Interviewer: The target is ribosome-recycling factor from an unclassified Spiroplasma, possibly just one domain of it: MNMQEIIEIKKIEMADVIEMFEDHLTKFRTGRASGIILNSVVVDYYGTPTPIKHLASITSPEAQQLVVTPYDRSLVAPVAAAINKSNLGVTVSNEGGLVRVKVPALTTETRQQIVKEIKKDTENYRVKIRNLRRDANSEIKAAGQNEDWERDVMEIVDKLTKEFIESIDKISAEKEKEVMSI

The starting design is a 70-residue minibinder: SAEVNRVFNAAMDGYRAVARANPGNDYESKHARRQALKAAIAEIFGTLDLNDAESREVVRRIHEIVEEFQ

Predicted complex (target, then binder):
Amino acid sequence: MNMQEIIEIKKIEMADVIEMFEDHLTKFRTGRASGIILNSVVVDYYGTPTPIKHLASITSPEAQQLVVTPYDRSLVAPVAAAINKSNLGVTVSNEGGLVRVKVPALTTETRQQIVKEIKKDTENYRVKIRNLRRDANSEIKAAGQNEDWERDVMEIVDKLTKEFIESIDKISAEKEKEVMSI
Amino acid sequence: SAEVNRVFNAAMDGYRAVARANPGNDYESKHARRQALKAAIAEIFGTLDLNDAESREVVRRIHEIVEEFQ
Repeated sequence: MNMQEIIEIKKIEMADVIEMFEDHLTKFRTGRASGIILNSVVVDYYGTPTPIKHLASITSPEAQQLVVTPYDRSLVAPVAAAINKSNLGVTVSNEGGLVRVKVPALTTETRQQIVKEIKKDTENYRVKIRNLRRDANSEIKAAGQNEDWERDVMEIVDKLTKEFIESIDKISAEKEKEVMSI
Repeated sequence: SAEVNRVFNAAMDGYRAVARANPGNDYESKHARRQALKAAIAEIFGTLDLNDAESREVVRRIHEIVEEFQ
């Protein structure tokens, strides 16, 4: 077993855990309105139910607002109606060429519950990193070289583990701040 | 050596094919590229008997290619 192979494989595996964690965190609603909340909304476009994200530009000019600007102005009223029927808890306004969507702020209780879930999920991802360290240590011992070599490689893996754990903690703290800020 | 280059180039051509097919910045594209990279590394080190200096040079060459797709 080659030292460089062990180190490079574990770097790649730990990086994958980081990006899996970042992707996982996108499912948590933050305080800022995002076009994602409209993903389920469809409009009849020439007889075909079509997601509004394909028919309109969706922007967020303020934390609790979305602006939906259909590429075809004739779709403004149907888009407003479809969003209004969607039971998303939003307030919809047709503004002569665009649809303005006011998204209610998260309650303090909801924000606290989201943060609790983030903390729980963060620990699961820390465990994934620590399991990769454990796997690497087993591979190092199975290579069966000498005690000095094993110590040197294990120190490198421990440093990697610390760096990736710190990265998880930073990503988690930034997400918690986003959820609590708006 | 010629054998090192042959094995290296064959394995990294496999990586390049996947990286070109999966150029996105979404998790699924990055994951596909990382899985292909792990496979290329395993092929190189599984086929060649490299000393420490050769291993560091192989890793350096791998990183150069990976940077082409970032």

Where do they meet?

Designer: All structures and outcomes here are computed predictions, not assay measurements. The binder's second and third helices lie against a helix near the target's N terminus. That surface is acidic, with target E5, E8, E13, D16, E19 and D23 running past a hydrophobic patch formed by I9 and I12.

Interviewer: The first round is Y27H. What does that do?

Designer: Binder Y27, in helix 2, hydrogen-bonds to target D16 and rests against D16, E19, M20 and D23. With histidine the design ranks about the same, so the parent sequence, meaning the best so far, is unchanged. The binder adopts a different pose, in which H27 has no lasting target contact. The contacts don't explain why this costs nothing.

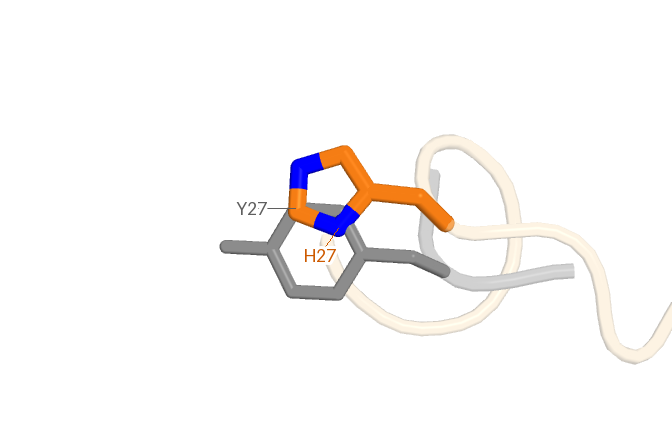
Y27H with the old binder overlaid on the new pose, the old side chain gray and the new one orange; target residues, blue in close-ups, are too distant to draw. The close-ups each come from a single predicted structure, whose polar contacts are dashed; the text counts only contacts that most of the models share.

Interviewer: What about V4E?

Designer: Binder V4 sits in helix 1, without any persistent target contact. The replacement ranks higher and joins the parent sequence. The glutamate makes no persistent contact either, so the benefit may be indirect, perhaps because glutamate suits a helix's first turn better than valine.

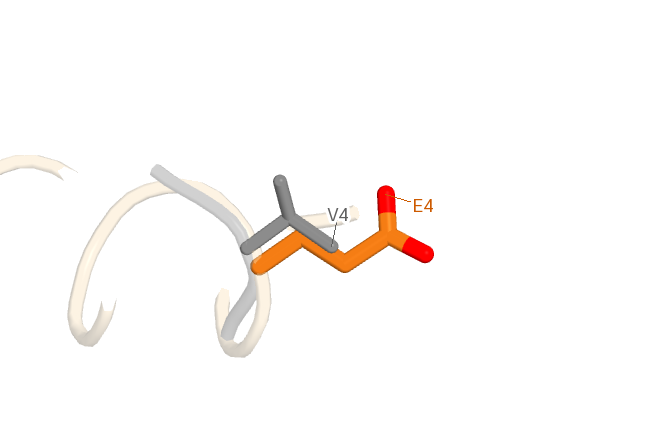
The V4E replacement, with no target residue near enough to show.

Interviewer: And V59H, in helix 3?

Designer: Binder V59 lies against target E8. Histidine is predicted to diminish binding sharply, so valine stays. The variant cannot be placed reliably on the target, which may mean that a larger, polar ring fits this spot poorly.

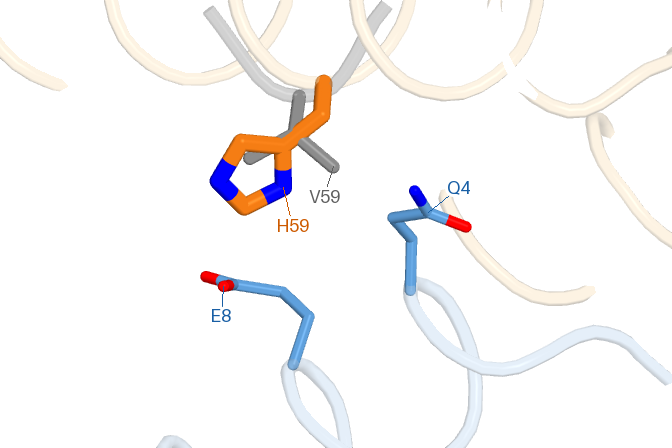
V59H beside target Q4 and E8.

Interviewer: How does Y27K fare?

Designer: It removes the binder tyrosine that touches target D16, E19, M20 and D23. The design ranks far lower and is set aside. The pose changes, and K27 finds no steady partner. Apparently a positive charge alone cannot substitute for the ring, even near acidic residues.

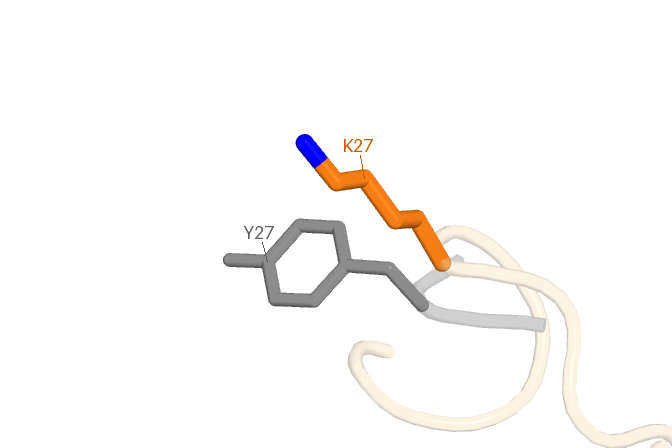
Y27K with the old binder superimposed on the new pose and no target residue in drawing range.

Interviewer: What happens with R34L?

Designer: Binder R34, in helix 2, forms salt bridges with target D16 and E19 and also touches I12 and A15. The modelled interaction gets much stronger, and leucine is carried forward. L34 nestles against target I12 and D16, while binder Y27 stops packing against D16. A compact hydrophobic side chain beside I12 is probably worth more here than salt bridges that must compete with water.

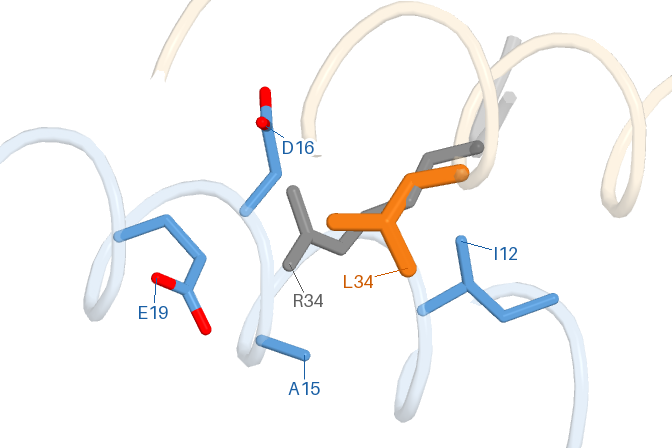
R34L with target I12, A15, D16 and E19.

Interviewer: One turn along that helix, what does L37F do?

Designer: Binder L37 also leans on target I12. Phenylalanine is predicted to destabilize the complex severely, so leucine remains. No dependable pose emerges, suggesting that the rigid ring is too bulky for this space.

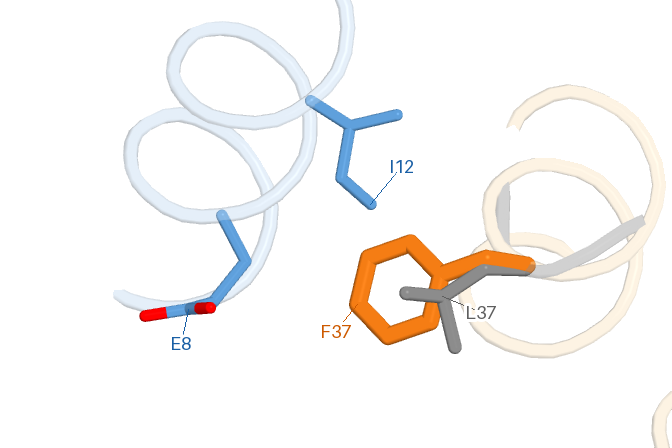
L37F overlaid on the earlier design's pose, with target E8 and I12.

Interviewer: How about A42R?

Designer: Binder A42, in helix 2, only grazes target E5. Arginine is predicted to boost binding and enters the parent sequence alongside V4E and R34L. R42 lies against target I9 and forms a salt bridge with E13. Its length likely lets it cover hydrophobic surface and reach a charge that alanine cannot.

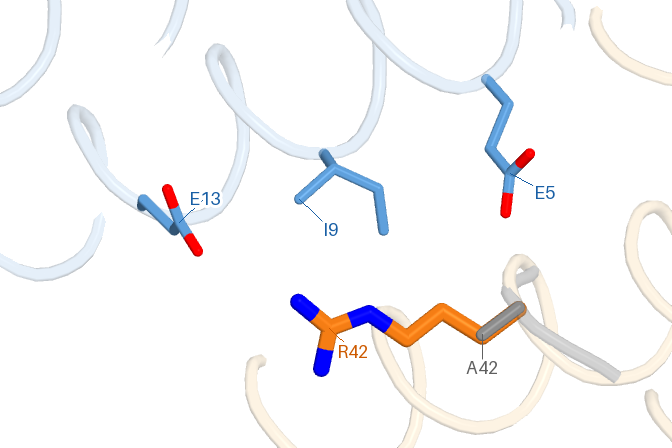
A42R with target E5, I9 and E13.

Interviewer: What comes of K30E?

Designer: Binder K30, in helix 2, rests on target E19 and makes a salt bridge with it. Reversing the charge makes the modelled interaction much weaker, and lysine is retained. The binder sits differently, with no stable contact from E30. Repulsion from target E19 and loss of the bridge are plausible causes.

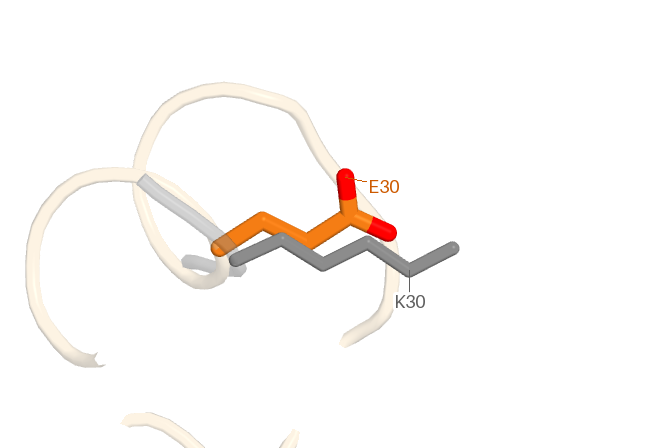
K30E with the old binder aligned to the new pose and no target residue close enough to appear.

Interviewer: And K38F?

Designer: Binder K38, in helix 2, stretches across target I9 and I12 to a salt bridge with E13. The variant ranks far lower and is dropped. It has no trustworthy pose to inspect, but phenylalanine cannot pair with the charge of E13, and its ring may also crowd the interface.

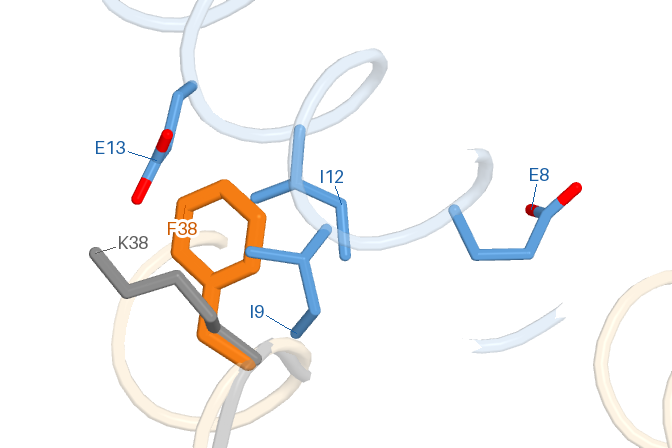
K38F placed on the earlier design's pose, with target E8, I9, I12 and E13.

Interviewer: What does Y27E give?

Designer: In the current parent sequence, Y27 contacts target E19, M20 and D23. Glutamate is predicted to diminish binding greatly, so tyrosine stays. The pose is different, and E27 holds no steady contact. Both charges fare badly here while histidine is tolerated, hinting that a ring is preferable, though all three replacements lose the tyrosine's contacts.

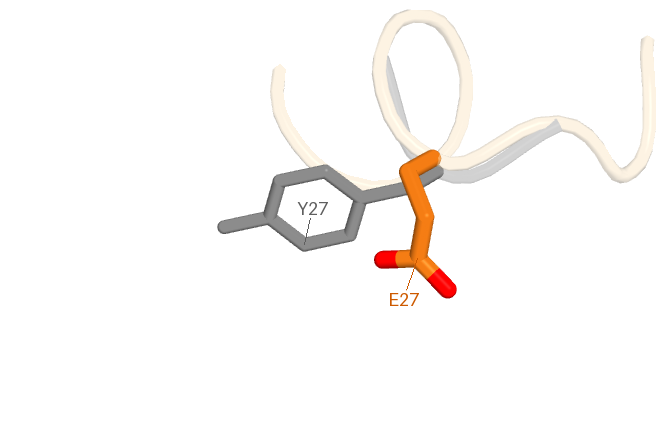
Y27E with the old binder overlaid on the new pose and no target residue near enough to draw.

Interviewer: What is the effect of F45M?

Designer: Binder F45, in helix 2, sits against target N2, Q4 and E5. The modelled interaction gets weaker, and phenylalanine is kept. M45 still touches Q4 and E5 but loses N2. Binder S55 loses its hydrogen bond to target N2 and its contact with Q4, binder V59 moves from target E8 to Q4, and binder V66 picks up target K11 and I12. The broad ring probably helps hold this end of the interface in register.

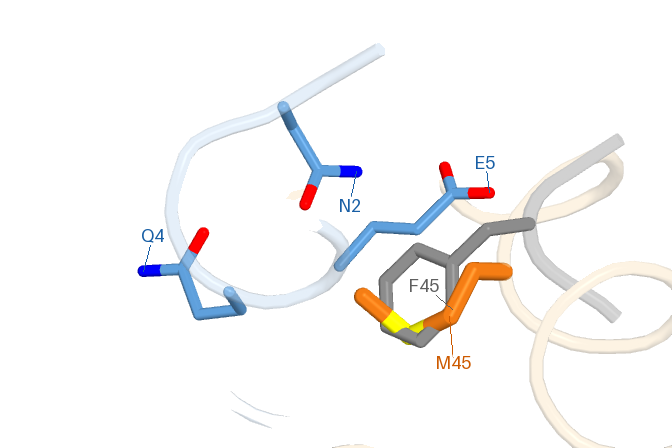
F45M with target N2, Q4 and E5.

Interviewer: And H63K?

Designer: Binder H63, in helix 3, hydrogen-bonds to target E8. Predicted binding is essentially unchanged, so the parent sequence stands. K63 lacks that bond and comes close to the like charge of target K11. The unchanged ranking suggests that the bond is dispensable.

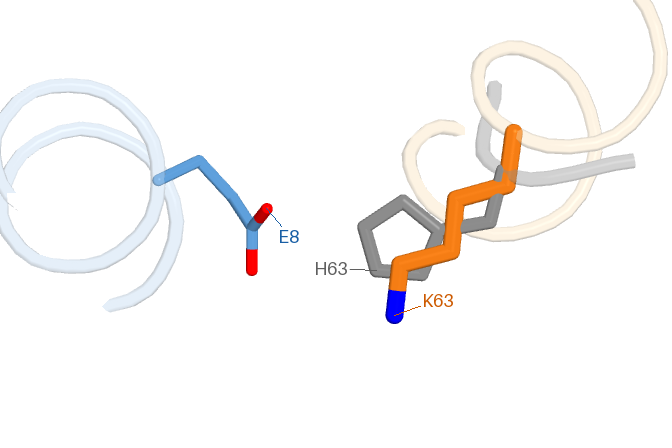
H63K beside target E8.

Interviewer: How does R56Q compare?

Designer: Binder R56, in helix 3, just brushes target Q4. The variant ranks about level and is not adopted. Glutamine makes the same marginal contact, so neither side chain seems to contribute much.

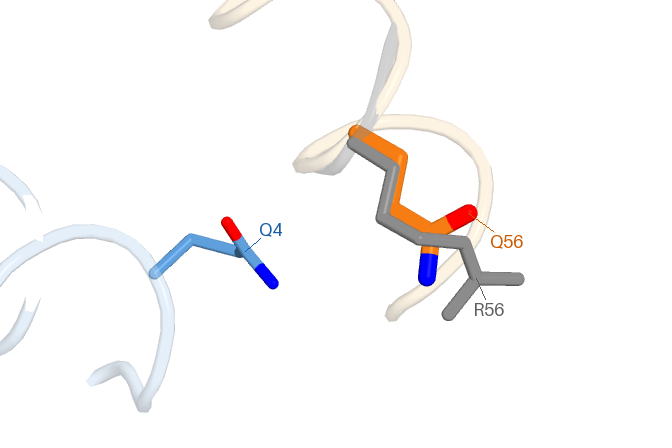
R56Q beside target Q4.

Interviewer: What happens in the round with K30Y?

Designer: This replaces the binder lysine paired with target E19. It is predicted to destabilize the complex greatly, and K30 remains. The pose shifts, leaving Y30 without a lasting contact. Packing is also lost between binder H31 and target D16, binder L34 and target A15, and binder K38 and target I12. Since neutral and acidic replacements both suffer, the salt bridge likely helps position helix 2.

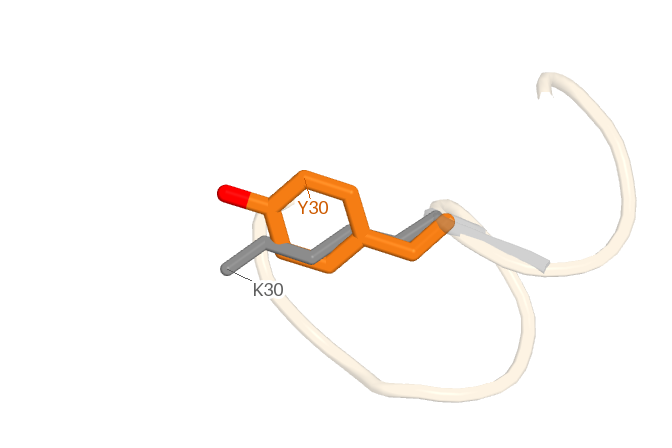
K30Y with the old binder superimposed on the new pose and no target residue within drawing distance.

Interviewer: What about L50V?

Designer: Binder L50 lies in a loop and only skims target N2. The modelled interaction is about as strong as before, and leucine stays. V50 likewise skims N2, while binder F45 loses its contact with target Q4. This loop position appears peripheral.

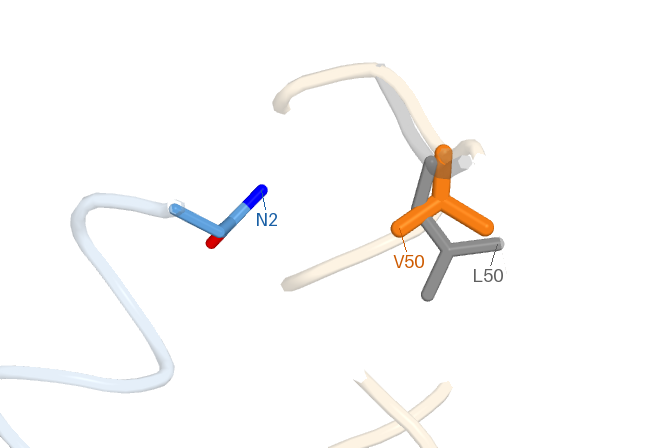
L50V beside target N2.

Interviewer: And R56H?

Designer: The parent's R56 has only its glancing contact with target Q4. Histidine leaves the ranking about where it is and is not carried forward. H56 does pack against Q4 and hydrogen-bond to it, but such a bond may gain little over the bonds to water that it replaces.

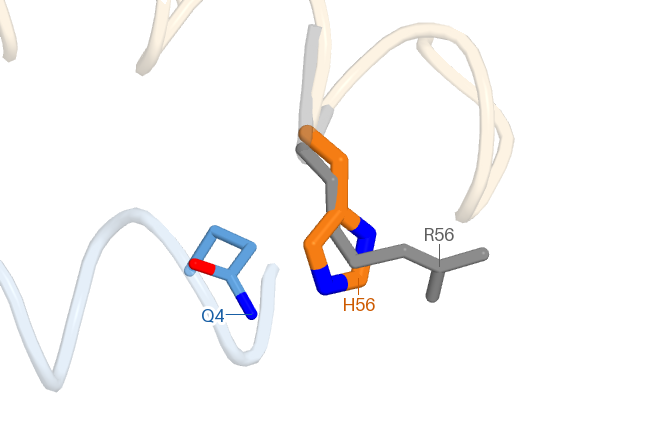
R56H beside target Q4.

Interviewer: What does K38L do?

Designer: Binder K38 touches target I9, I12 and E13, with a salt bridge to E13. Leucine ranks far lower, so lysine is kept. L38 touches the same residues but cannot form the bridge. Binder I41 loses target I9, and binder S55 loses target N2 and Q4, while binder L50, V59 and H63 gain packing with target N2, Q4 and E8, respectively. Together with K38F, this suggests that the position needs its charge as well as its carbon chain.

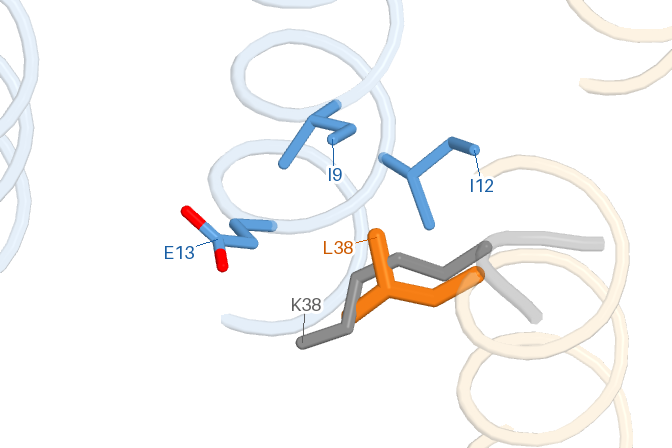
K38L with target I9, I12 and E13.

Interviewer: Which design is best overall?

Designer: The one carrying V4E, R34L and A42R: SAEENRVFNAAMDGYRAVARANPGNDYESKHARLQALKAAIREIFGTLDLNDAESREVVRRIHEIVEEFQ

It ranks far higher than the start, and its interface is predicted with confidence.

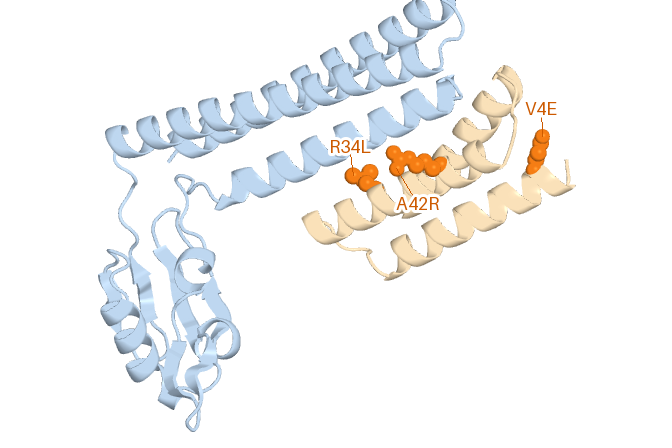
The whole final complex, with the target pale blue, the binder pale orange and the side chains changed by V4E, R34L and A42R as orange spheres.

Interviewer: So what does this target want from a binder?

Designer: The predictions favor a hydrophobic center flanked by well-placed positive charges, mostly on binder helix 2. Binder L34, L37 and I41 cover target I12 and I9 with aliphatic side chains. Binder K30 pairs with target E19, and binder K38 and R42 with target E13. Aromatic rings are favored at the ends, with binder Y27 against target E19, M20 and D23, and binder F45 against target N2, Q4 and E5.

Binder H31 and S55 add hydrogen bonds to target D16 and N2, though no replacement tests their worth. Binder positions 50, 56 and 63 tolerate the changes tried, and glutamate is preferred to valine at position 4, outside the interface.

The predictions argue against giving up the binder's lysines at 30 and 38, putting lysine or glutamate at 27, trading F45 for methionine, or introducing rings at 37 and 59. Nor does this acidic target favor positive charge everywhere: at binder position 34, beside target I12, leucine ranks far above arginine.